Designing an antibody against a Bacillota cold-shock protein

The starting design is an antibody Fv, with a heavy chain (HC) and a light chain (LC), set against a cold-shock protein from Bacillota. Every structure and binding effect here is predicted by computation, and none is measured in a laboratory.

Target: MDKYDLVDREFSGTVEWFNAEKGFGYIKADDGECCFVHFSNLIMDGFKCLKDGQRVVFEKSLDNRGLSVKDVRVMKS

Starting design: VH: EVQLVESGGGLVQPGGSLRLSCAASGFSISTYEIHWVRQAPGKGLEWVAYINLYFGSTSYADSVKGRFTISADTSKNTAYLQMNSLRAEDTAVYYCARVADPRDLDNLESIDYWGQGTLVTVSS VL: DIQMTQSPSSLSASVGDRVTITCRASQSIYDLLAWYQQKPGKAPKLLIYSASSLQSGVPSRFSGSRSGTDFTLTISSLQPEDFATYYCQQGRGDVPKTFGQGTKVEIK

Here is the predicted structure of the unmutated complex.
């Protein structure tokens, strides 16, 4: 999958872990990819953090760390 | 230039207490994560505790939890390790260490600067 | 907790040799692994961060690589100043940091 294939595509996945006291974690996308997530890429009110096991939707991007996410939103349960 | 200078080590009896200091210069500890890592004589490195002043959190290794307390005084640019109920197995050189800038997403969780260490000996 | 198994525990090598040291993580740590060099009587010094990125000021003969949970530090041509003990360290942000037990590199 090249960088162009990621533009404007929505993905879903499950938070593998997120440490709110460090501001980062990893998401396991439903397609099997592990994606780095930083709190600055979360779209939510209040303190930006995720919880282990949360279902999320997001866009994928390639950066210096490899595969990461942006515009991450928590799915309603 | 970044420097970390540890002090406060010495000889102490089992059950005693000691406070280590880590004076930082060349950066503000208020935006960094400061760690204590120890090394028993002839042994490897063991993580002890951290304080993350950027996010306002602390964490401890199980071996010291409940006995050691990490803290900081930003006005003195200094971190501290209060060690209580000391045991023989706490004997080590204690290093103060800085984790790389948490805002640098290319370098997460590595220790980019270390002090020279201070020796703590717990012996009767 | 994540265990880091480092091998070998020690090795003897000659100046100019290619030296390889490995660490295996007991579970995924992604690329959150660092390598440190410690000379006798000195504090450790960061060599490699994020598994393969060279720290500023570290000679280019040092390199790091990752294959799954297996990590390798390579010194392409060993120099006299490289006699030291080397440690890997995982920094996965949801668990306590742990170090490998170290690899002592001695001159043959």
């Amino acid at each position: 999958m090249d960088k162009y294939d990621l533009v404007d595509r929505e993905f879903s996945g499950t938070v593998e872990w997120f440490n709110a006291e460090k501001g980062f974690g990893y998401i396991k996308a439903d397609d099997g990819e592990c994606c780095f997530v930083h709190f600055s890429n979360l779209i939510m009110d209040g303190f930006k953090c995720l919880k282990d096991g949360q279902r999320v939707v997001f866009e994928k991007s390639l950066d210096n760390r490899g595969l990461s996410v942006k515009d991450v939103r928590v799915m309603k349960s | 230039e970044v420097q970390l200078v540890e002090s406060g080590g010495g000889l102490v009896q089992p059950g005693g207490s000691l406070r280590l200091s880590c004076a930082a210069s060349g950066f503000s500890i208020s935006t960094y994560e400061i760690h204590w890592v120890r090394q028993a004589p002839g042994k490897g490195l063991e993580w002890v505790a951290y304080i993350n002043l950027y996010f306002g959190s602390t964490s401890y290794a199980d071996s010291v939890k409940g006995r050691f307390t990490i803290s900081a005084d930003t006005s003195k640019n200094t971190a501290y390790l209060q060690m209580n109920s000391l045991r023989a197995e706490d004997t080590a050189v204690y290093y103060c260490a800085r984790v790389a800038d948490p805002r640098d997403l290319d370098n997460l969780e590595s220790i980019d600067y270390w002090g020279q260490g201070t020796l703590v000996t717990v012996s009767s | 907790d994540i265990q880091m198994t480092q091998s070998p525990s020690s090795l003897s090598a000659s100046v100019g040799d290619r030296v390889t040291i490995t660490c295996r993580a007991s579970q995924s740590i992604y690329d959150l692994l660092a390598w440190y060099q410690q000379k006798p009587g000195k504090a450790p010094k960061l060599l490699i961060y994020s598994a393969s990125s060279l720290q500023s000021g570290v000679p280019s003969r040092f390199s790091g690589s990752r294959s799954g949970t297996d990590f390798t530090l390579t010194i392409s041509s060993l120099q006299p100043e490289d006699f030291a003990t080397y440690y890997c360290q995982q920094g996965r942000g949801d668990v306590p940091k742990t170090f490998g037990q170290g690899t002592k590199v001695e001159i043959k």

Numbering is sequential along each chain, and residues without HC or LC belong to the target. The Fv covers an aromatic face, with LC Y30 against W17 and Y26, and HC L108 against F24 and F36. Nearby, HC F55 rests on the E21 to G23 loop and F39, while HC E33 and HC E109 pair with K22. Each variant is compared with the working design, the best so far, which changes only when a variant beats it.

Tell me plainly, is D to S at position 104 of HC predicted to help or harm binding? Neither, really. Neither side chain keeps a steady hold on the target, so the charge here seems dispensable, although HC F55 loses touch with G23. The starting design stays.

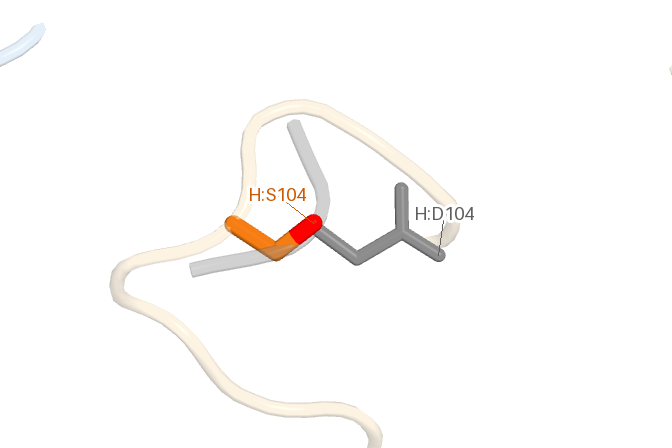
HC D to S at position 104, with no target residue near enough to draw; close-ups show old side chains in gray, new ones in orange and target residues in blue. Each close-up shows one of several predicted models, with close polar atoms joined by dashes; a bond that most other predictions lack is treated as absent in the text.

Is the predicted effect on affinity of E to R at position 33 with Y to S at position 50, both in HC, positive, negative or null? Negative. HC E33 formed a salt bridge with K22 and HC Y50 lay against it, but the variant has no reliable placement. Putting a positive charge by that lysine while removing the ring beside it probably spoils its niche, though either mutation could be responsible.

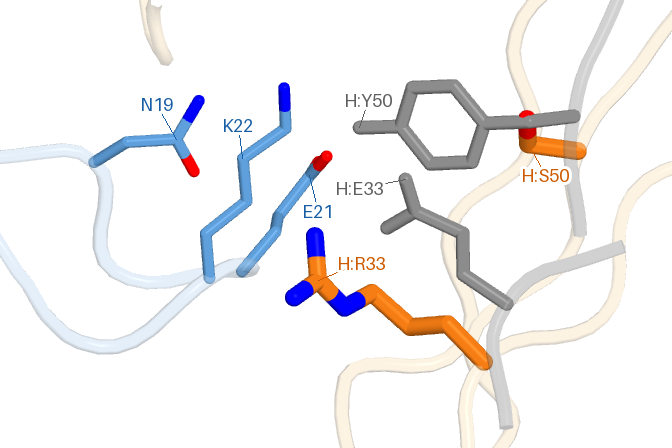
HC E to R at position 33 and Y to S at position 50, with target N19, E21 and K22.

Is modelled binding better after S to R at position 57 and L to T at position 108 of HC, or not? No, it's worse. HC S57 touched E21, and HC L108 covered F24 and F36. The variant's position is uncertain. Threonine may offer those rings too little nonpolar surface, or arginine may be too bulky.

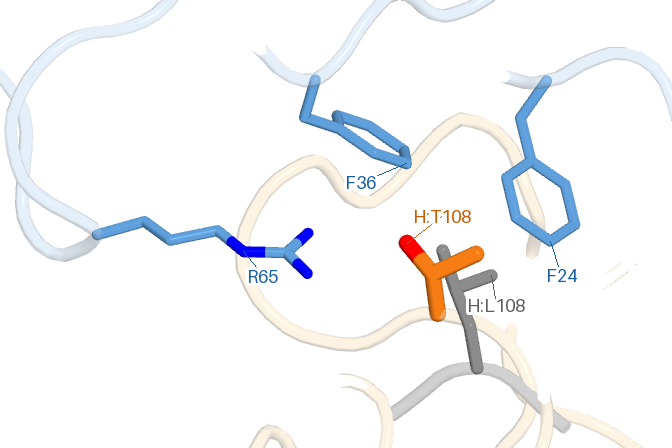
HC L to T at position 108, with target F24, F36 and R65.

Does G to W at position 93 of LC help or harm predicted binding? It harms. The glycine's backbone hydrogen-bonded to N19, and with tryptophan no convincing complex emerges. A loop lying this close to the target probably has no room for a large ring.

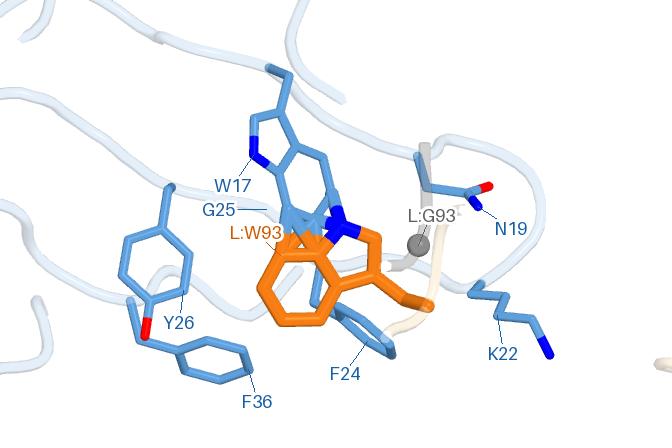
LC G to W at position 93, with target residues including W17, N19 and F24.

Is the computed effect of D to P at position 106 of HC positive, negative or null? About null. The aspartate grazed N64 and R65, whereas proline rests on R65. HC Y54 gains contact with F39 and HC R103 with H38, but HC L105 leaves H38 and LC D31 loses its salt bridge to R65. The changes appear to cancel, and the proline is not kept.

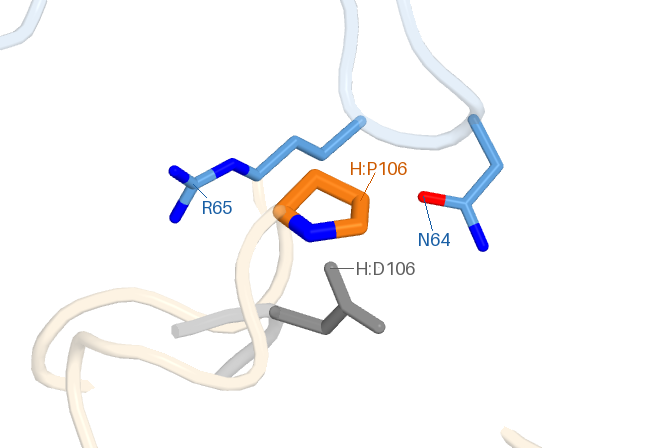
HC D to P at position 106, with target N64 and R65.

Is predicted binding better after L to Q at position 105 and L to P at position 108 of HC, or not? Better, yes. HC Q105 still lies on H38, and its amide hydrogen-bonds to N41, which a leucine side chain cannot do. HC P108 keeps F24 and F36 and adds H38, perhaps also stiffening the loop. The backbone bond to R65 passes from HC position 105 to HC D106, and LC L32 reaches Y26. The credit cannot be divided here, and both mutations enter the working design.

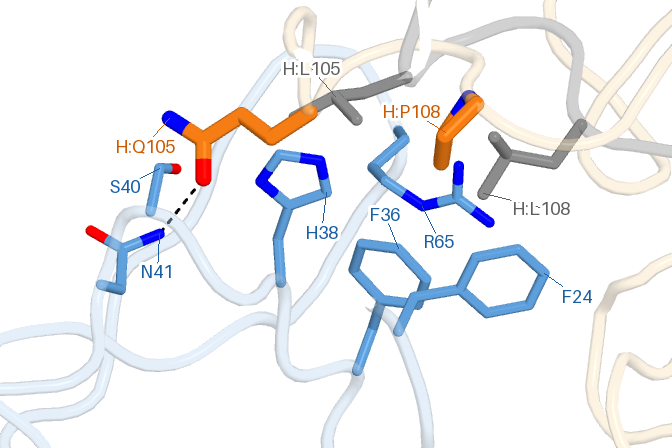
HC L to Q at position 105 and L to P at position 108, with target F24, F36, H38, S40, N41 and R65.

Plainly, are Y to R at position 30 and G to T at position 91 of LC expected to help or harm binding? They harm it badly. LC Y30 hydrogen-bonded to E16 and W17 and nestled against W17, Y26 and C34, while LC G91 only brushed F24. The variant cannot be placed with confidence. Losing so well connected a ring is the likelier cause, though threonine may add crowding.

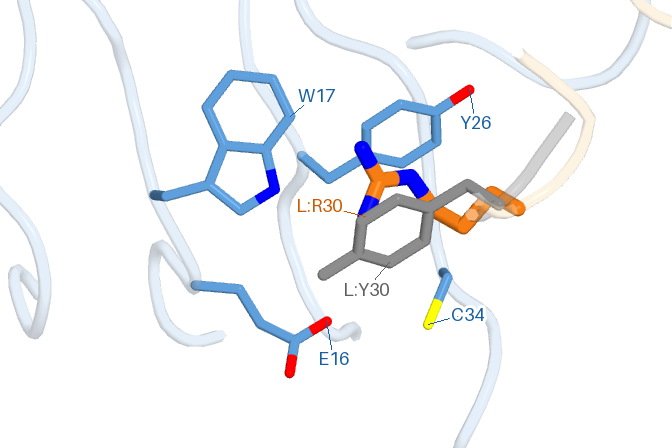
LC Y to R at position 30, in an overlay with target E16, W17, Y26 and C34.

Is the predicted effect of R to N at position 92 of LC positive, negative or null? Positive. Arginine lay against W17 and asparagine hardly reaches it, but LC D94 gains a hydrogen bond to N19. The shorter, neutral side chain may let the loop settle more comfortably. LC N92 joins the working design.

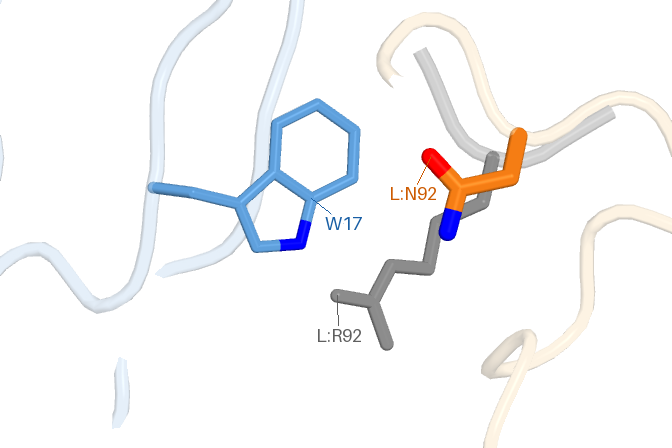
LC R to N at position 92, with target W17.

Is computed binding better after P to S at position 102 of HC, or not? No, it's worse. Both residues bond to H38 through the backbone, but the rest of the loop changes. HC P108 leaves H38, HC D106 loses its bond to R65, and HC E109 swaps the working design's salt bridge with R65 for one with K22. New bonds from LC D31 to Y26 and R65 do not compensate. Serine may leave the loop too flexible.

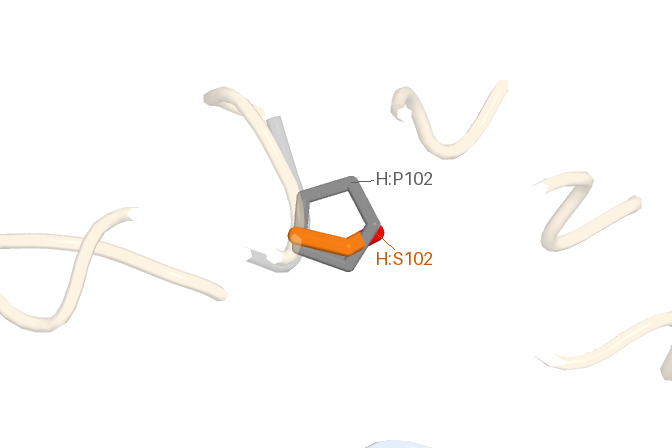
HC P to S at position 102, with no target residue near enough to draw.

Tell me plainly, is Y to M at position 30 of LC predicted to help or harm? It harms, by a lot. This mutation alone leaves no dependable binding arrangement. Methionine is hydrophobic, but it has neither a flat ring to set against W17 and Y26 nor a hydroxyl for hydrogen bonding, so this site seems to need more than nonpolar bulk.

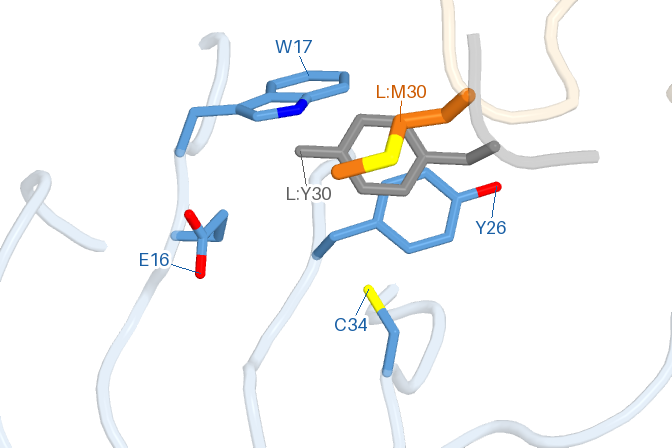
LC Y to M at position 30, with target E16, W17, Y26 and C34.

Is the modelled effect of F to Y at position 55 of HC with Y to F at position 49 of LC positive, negative or null? Strongly negative. The binder docks differently. HC F55 sat among E21, K22, G23, F39 and F47, whereas HC Y55 lands by W17, Y26 and C34. LC position 49 loses its faint contact with N64. The original pocket may not accept an extra hydroxyl, but the two mutations are not separated.

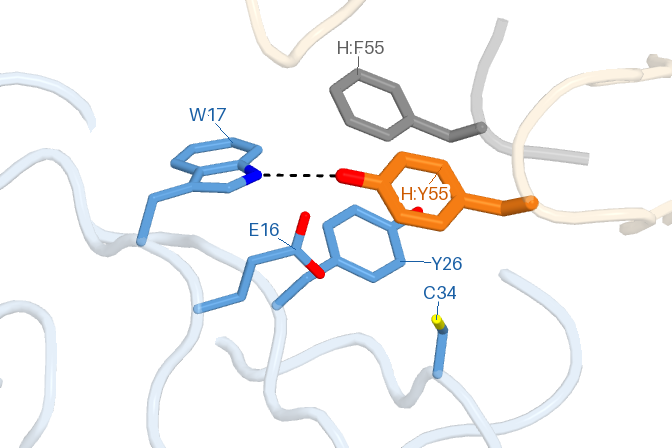
HC F to Y at position 55, in an overlay with target E16, W17, Y26 and C34.

Is predicted binding better after G to Y at position 91 and K to L at position 97 of LC, or not? No, it's much worse. Leucine removes a positive charge near K22, which sounds useful, yet makes no lasting contact, and tyrosine skims F24 just as glycine did. HC E109 turns from R65 to K22, LC S50 loses its bond to R65, and LC D94 its bond to N19. The added ring may be displacing neighbouring loops, though either mutation could matter.

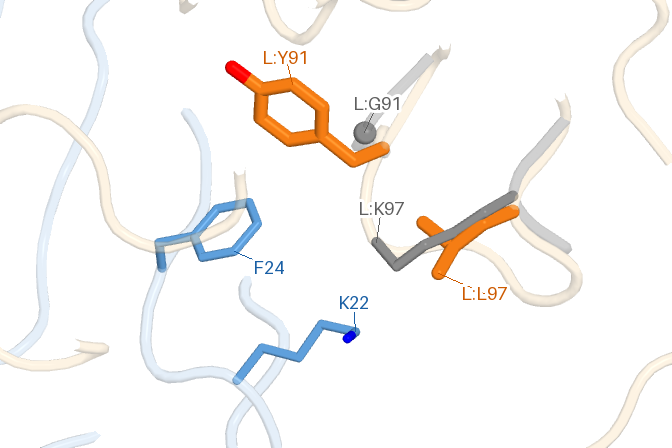
LC G to Y at position 91 and K to L at position 97, with target K22 and F24.

Does P to L at position 108 of HC help or harm computed binding? It harms greatly. Restoring leucine keeps the contacts with F24, F36 and H38, but HC D106 and HC E109 release R65 and LC L32 leaves W17. New bonds from HC Q105 to R65 and HC N52 to E21 do not make up for this. Proline therefore matters in this design, probably by shaping the loop.

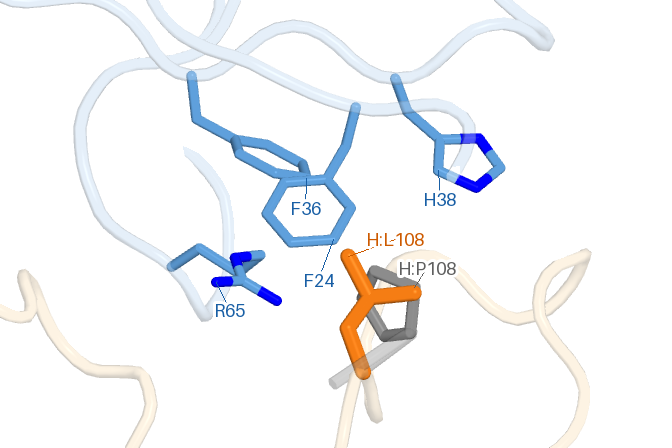
HC P to L at position 108, with target F24, F36, H38 and R65.

Is the predicted effect of Q to R at position 105 of HC positive, negative or null? Strongly negative. Arginine still lies on H38 but forfeits the hydrogen bond to N41. HC D106 also ends up near the like-charged D63, and LC D94 loses N19. A neutral amide seems to suit this polar spot better than a long, charged side chain.

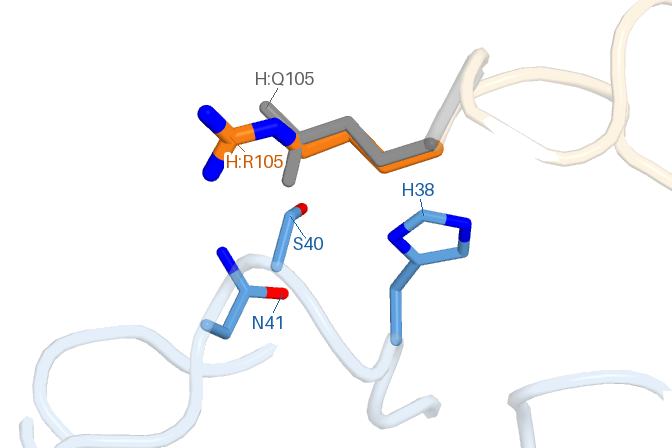
HC Q to R at position 105, with target H38, S40 and N41.

Is expected binding better after N to H at position 107 of HC and Y to N at position 30 of LC, or not? No, it's far worse, with no trustworthy placement. HC N107 only grazed R65, while LC Y30 engaged E16, W17, Y26 and C34. The histidine's share is unknown, but the result fits a need for the tyrosine ring.

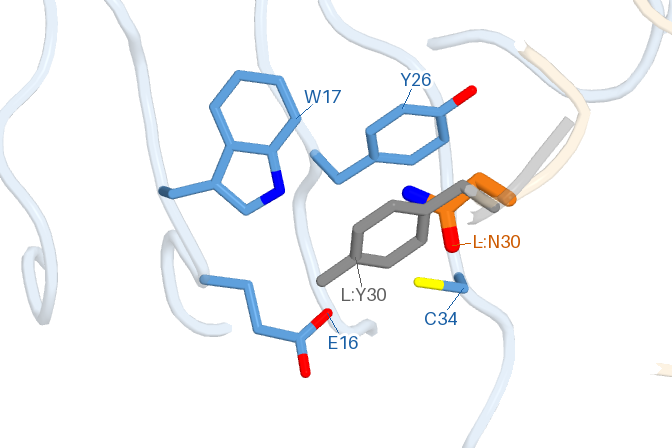
LC Y to N at position 30, in an overlay with target E16, W17, Y26 and C34.

Plainly, is N to R at position 52 of HC predicted to help or harm? It harms severely. Asparagine was only just in reach of E21. Arginine forms a salt bridge with it but also presses against the positive K22. The binder shifts, pulling HC Y50 and HC F55 off K22 and HC Y54 off F39. The new charge pair apparently costs more in packing than it earns.

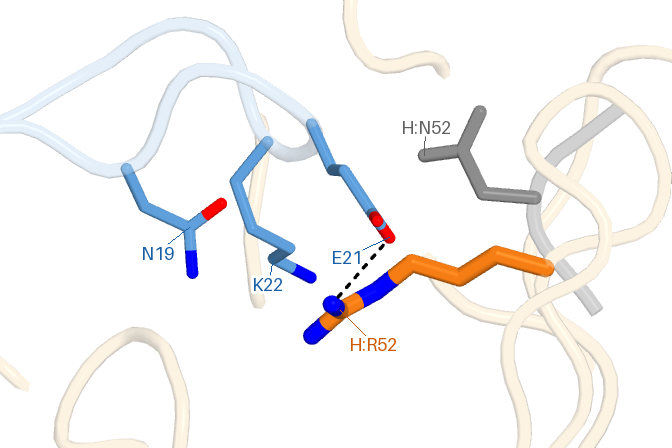
HC N to R at position 52, with target N19, E21 and K22.

Is the computed effect of P to T at position 102 of HC positive, negative or null? Positive. The backbone bond to H38 remains and LC D94 loses its bond to N19, so the contacts do not explain the gain. Branched threonine may restrain the loop in a way serine cannot. HC T102 joins the working design.

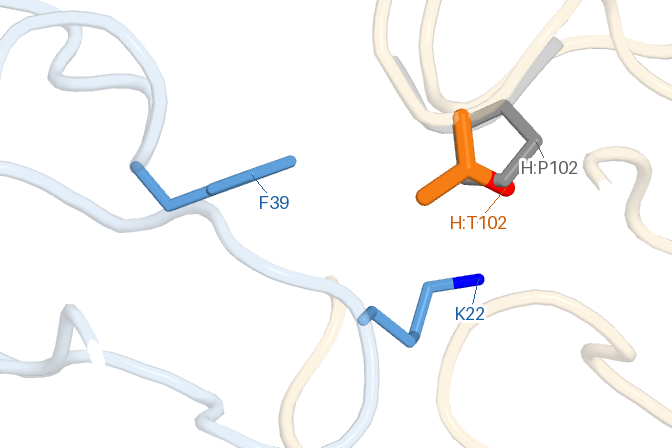
HC P to T at position 102, with target K22 and F39.

Is predicted binding better after Y to I at position 49 of LC, or not? No, it's much worse. This framework tyrosine touched N64 and R65 only lightly, and isoleucine holds neither. Yet HC D106 and HC E109 lose R65, and HC P108 loses H38, suggesting that the ring supports the neighbouring HC loop.

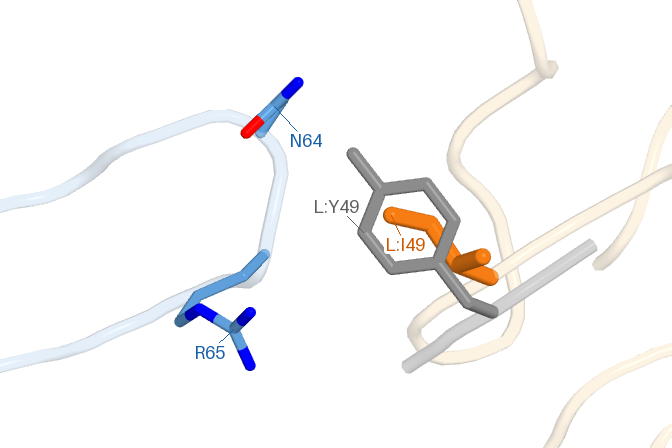
LC Y to I at position 49, with target N64 and R65.

The best design overall carries HC T102, Q105 and P108, plus LC N92. It is predicted to bind far better than the start, with a confidently modelled interface.

Final design: VH: EVQLVESGGGLVQPGGSLRLSCAASGFSISTYEIHWVRQAPGKGLEWVAYINLYFGSTSYADSVKGRFTISADTSKNTAYLQMNSLRAEDTAVYYCARVADTRDQDNPESIDYWGQGTLVTVSS VL: DIQMTQSPSSLSASVGDRVTITCRASQSIYDLLAWYQQKPGKAPKLLIYSASSLQSGVPSRFSGSRSGTDFTLTISSLQPEDFATYYCQQGNGDVPKTFGQGTKVEIK

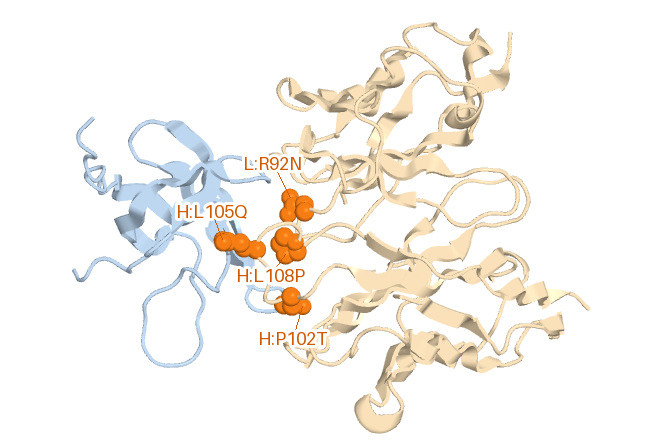
The final complex, with the target pale blue, the binder pale orange and side chains that differ from the start as orange spheres.

What does this target want from a binder? The predictions favor a covered aromatic face, with tyrosine at LC 30 against W17 and Y26, leucine at LC 32 beside it, and proline at HC 108 over F24, F36 and H38. They favor glutamine at HC 105 to reach N41, threonine at HC 102 and asparagine at LC 92. The best design also holds K22 with HC E33, Y50 and F55, and R65 with HC D106, HC E109 and LC S50, an arrangement that LC Y49 appears to support.

The predictions disfavor arginine at HC 52 or 105, serine at HC 102, bulk at LC 93 and probably LC 91, and removal of the ring at LC 30 or 49. They also suggest judging a mutation by the whole interface, since a new salt bridge can come at the expense of packing elsewhere.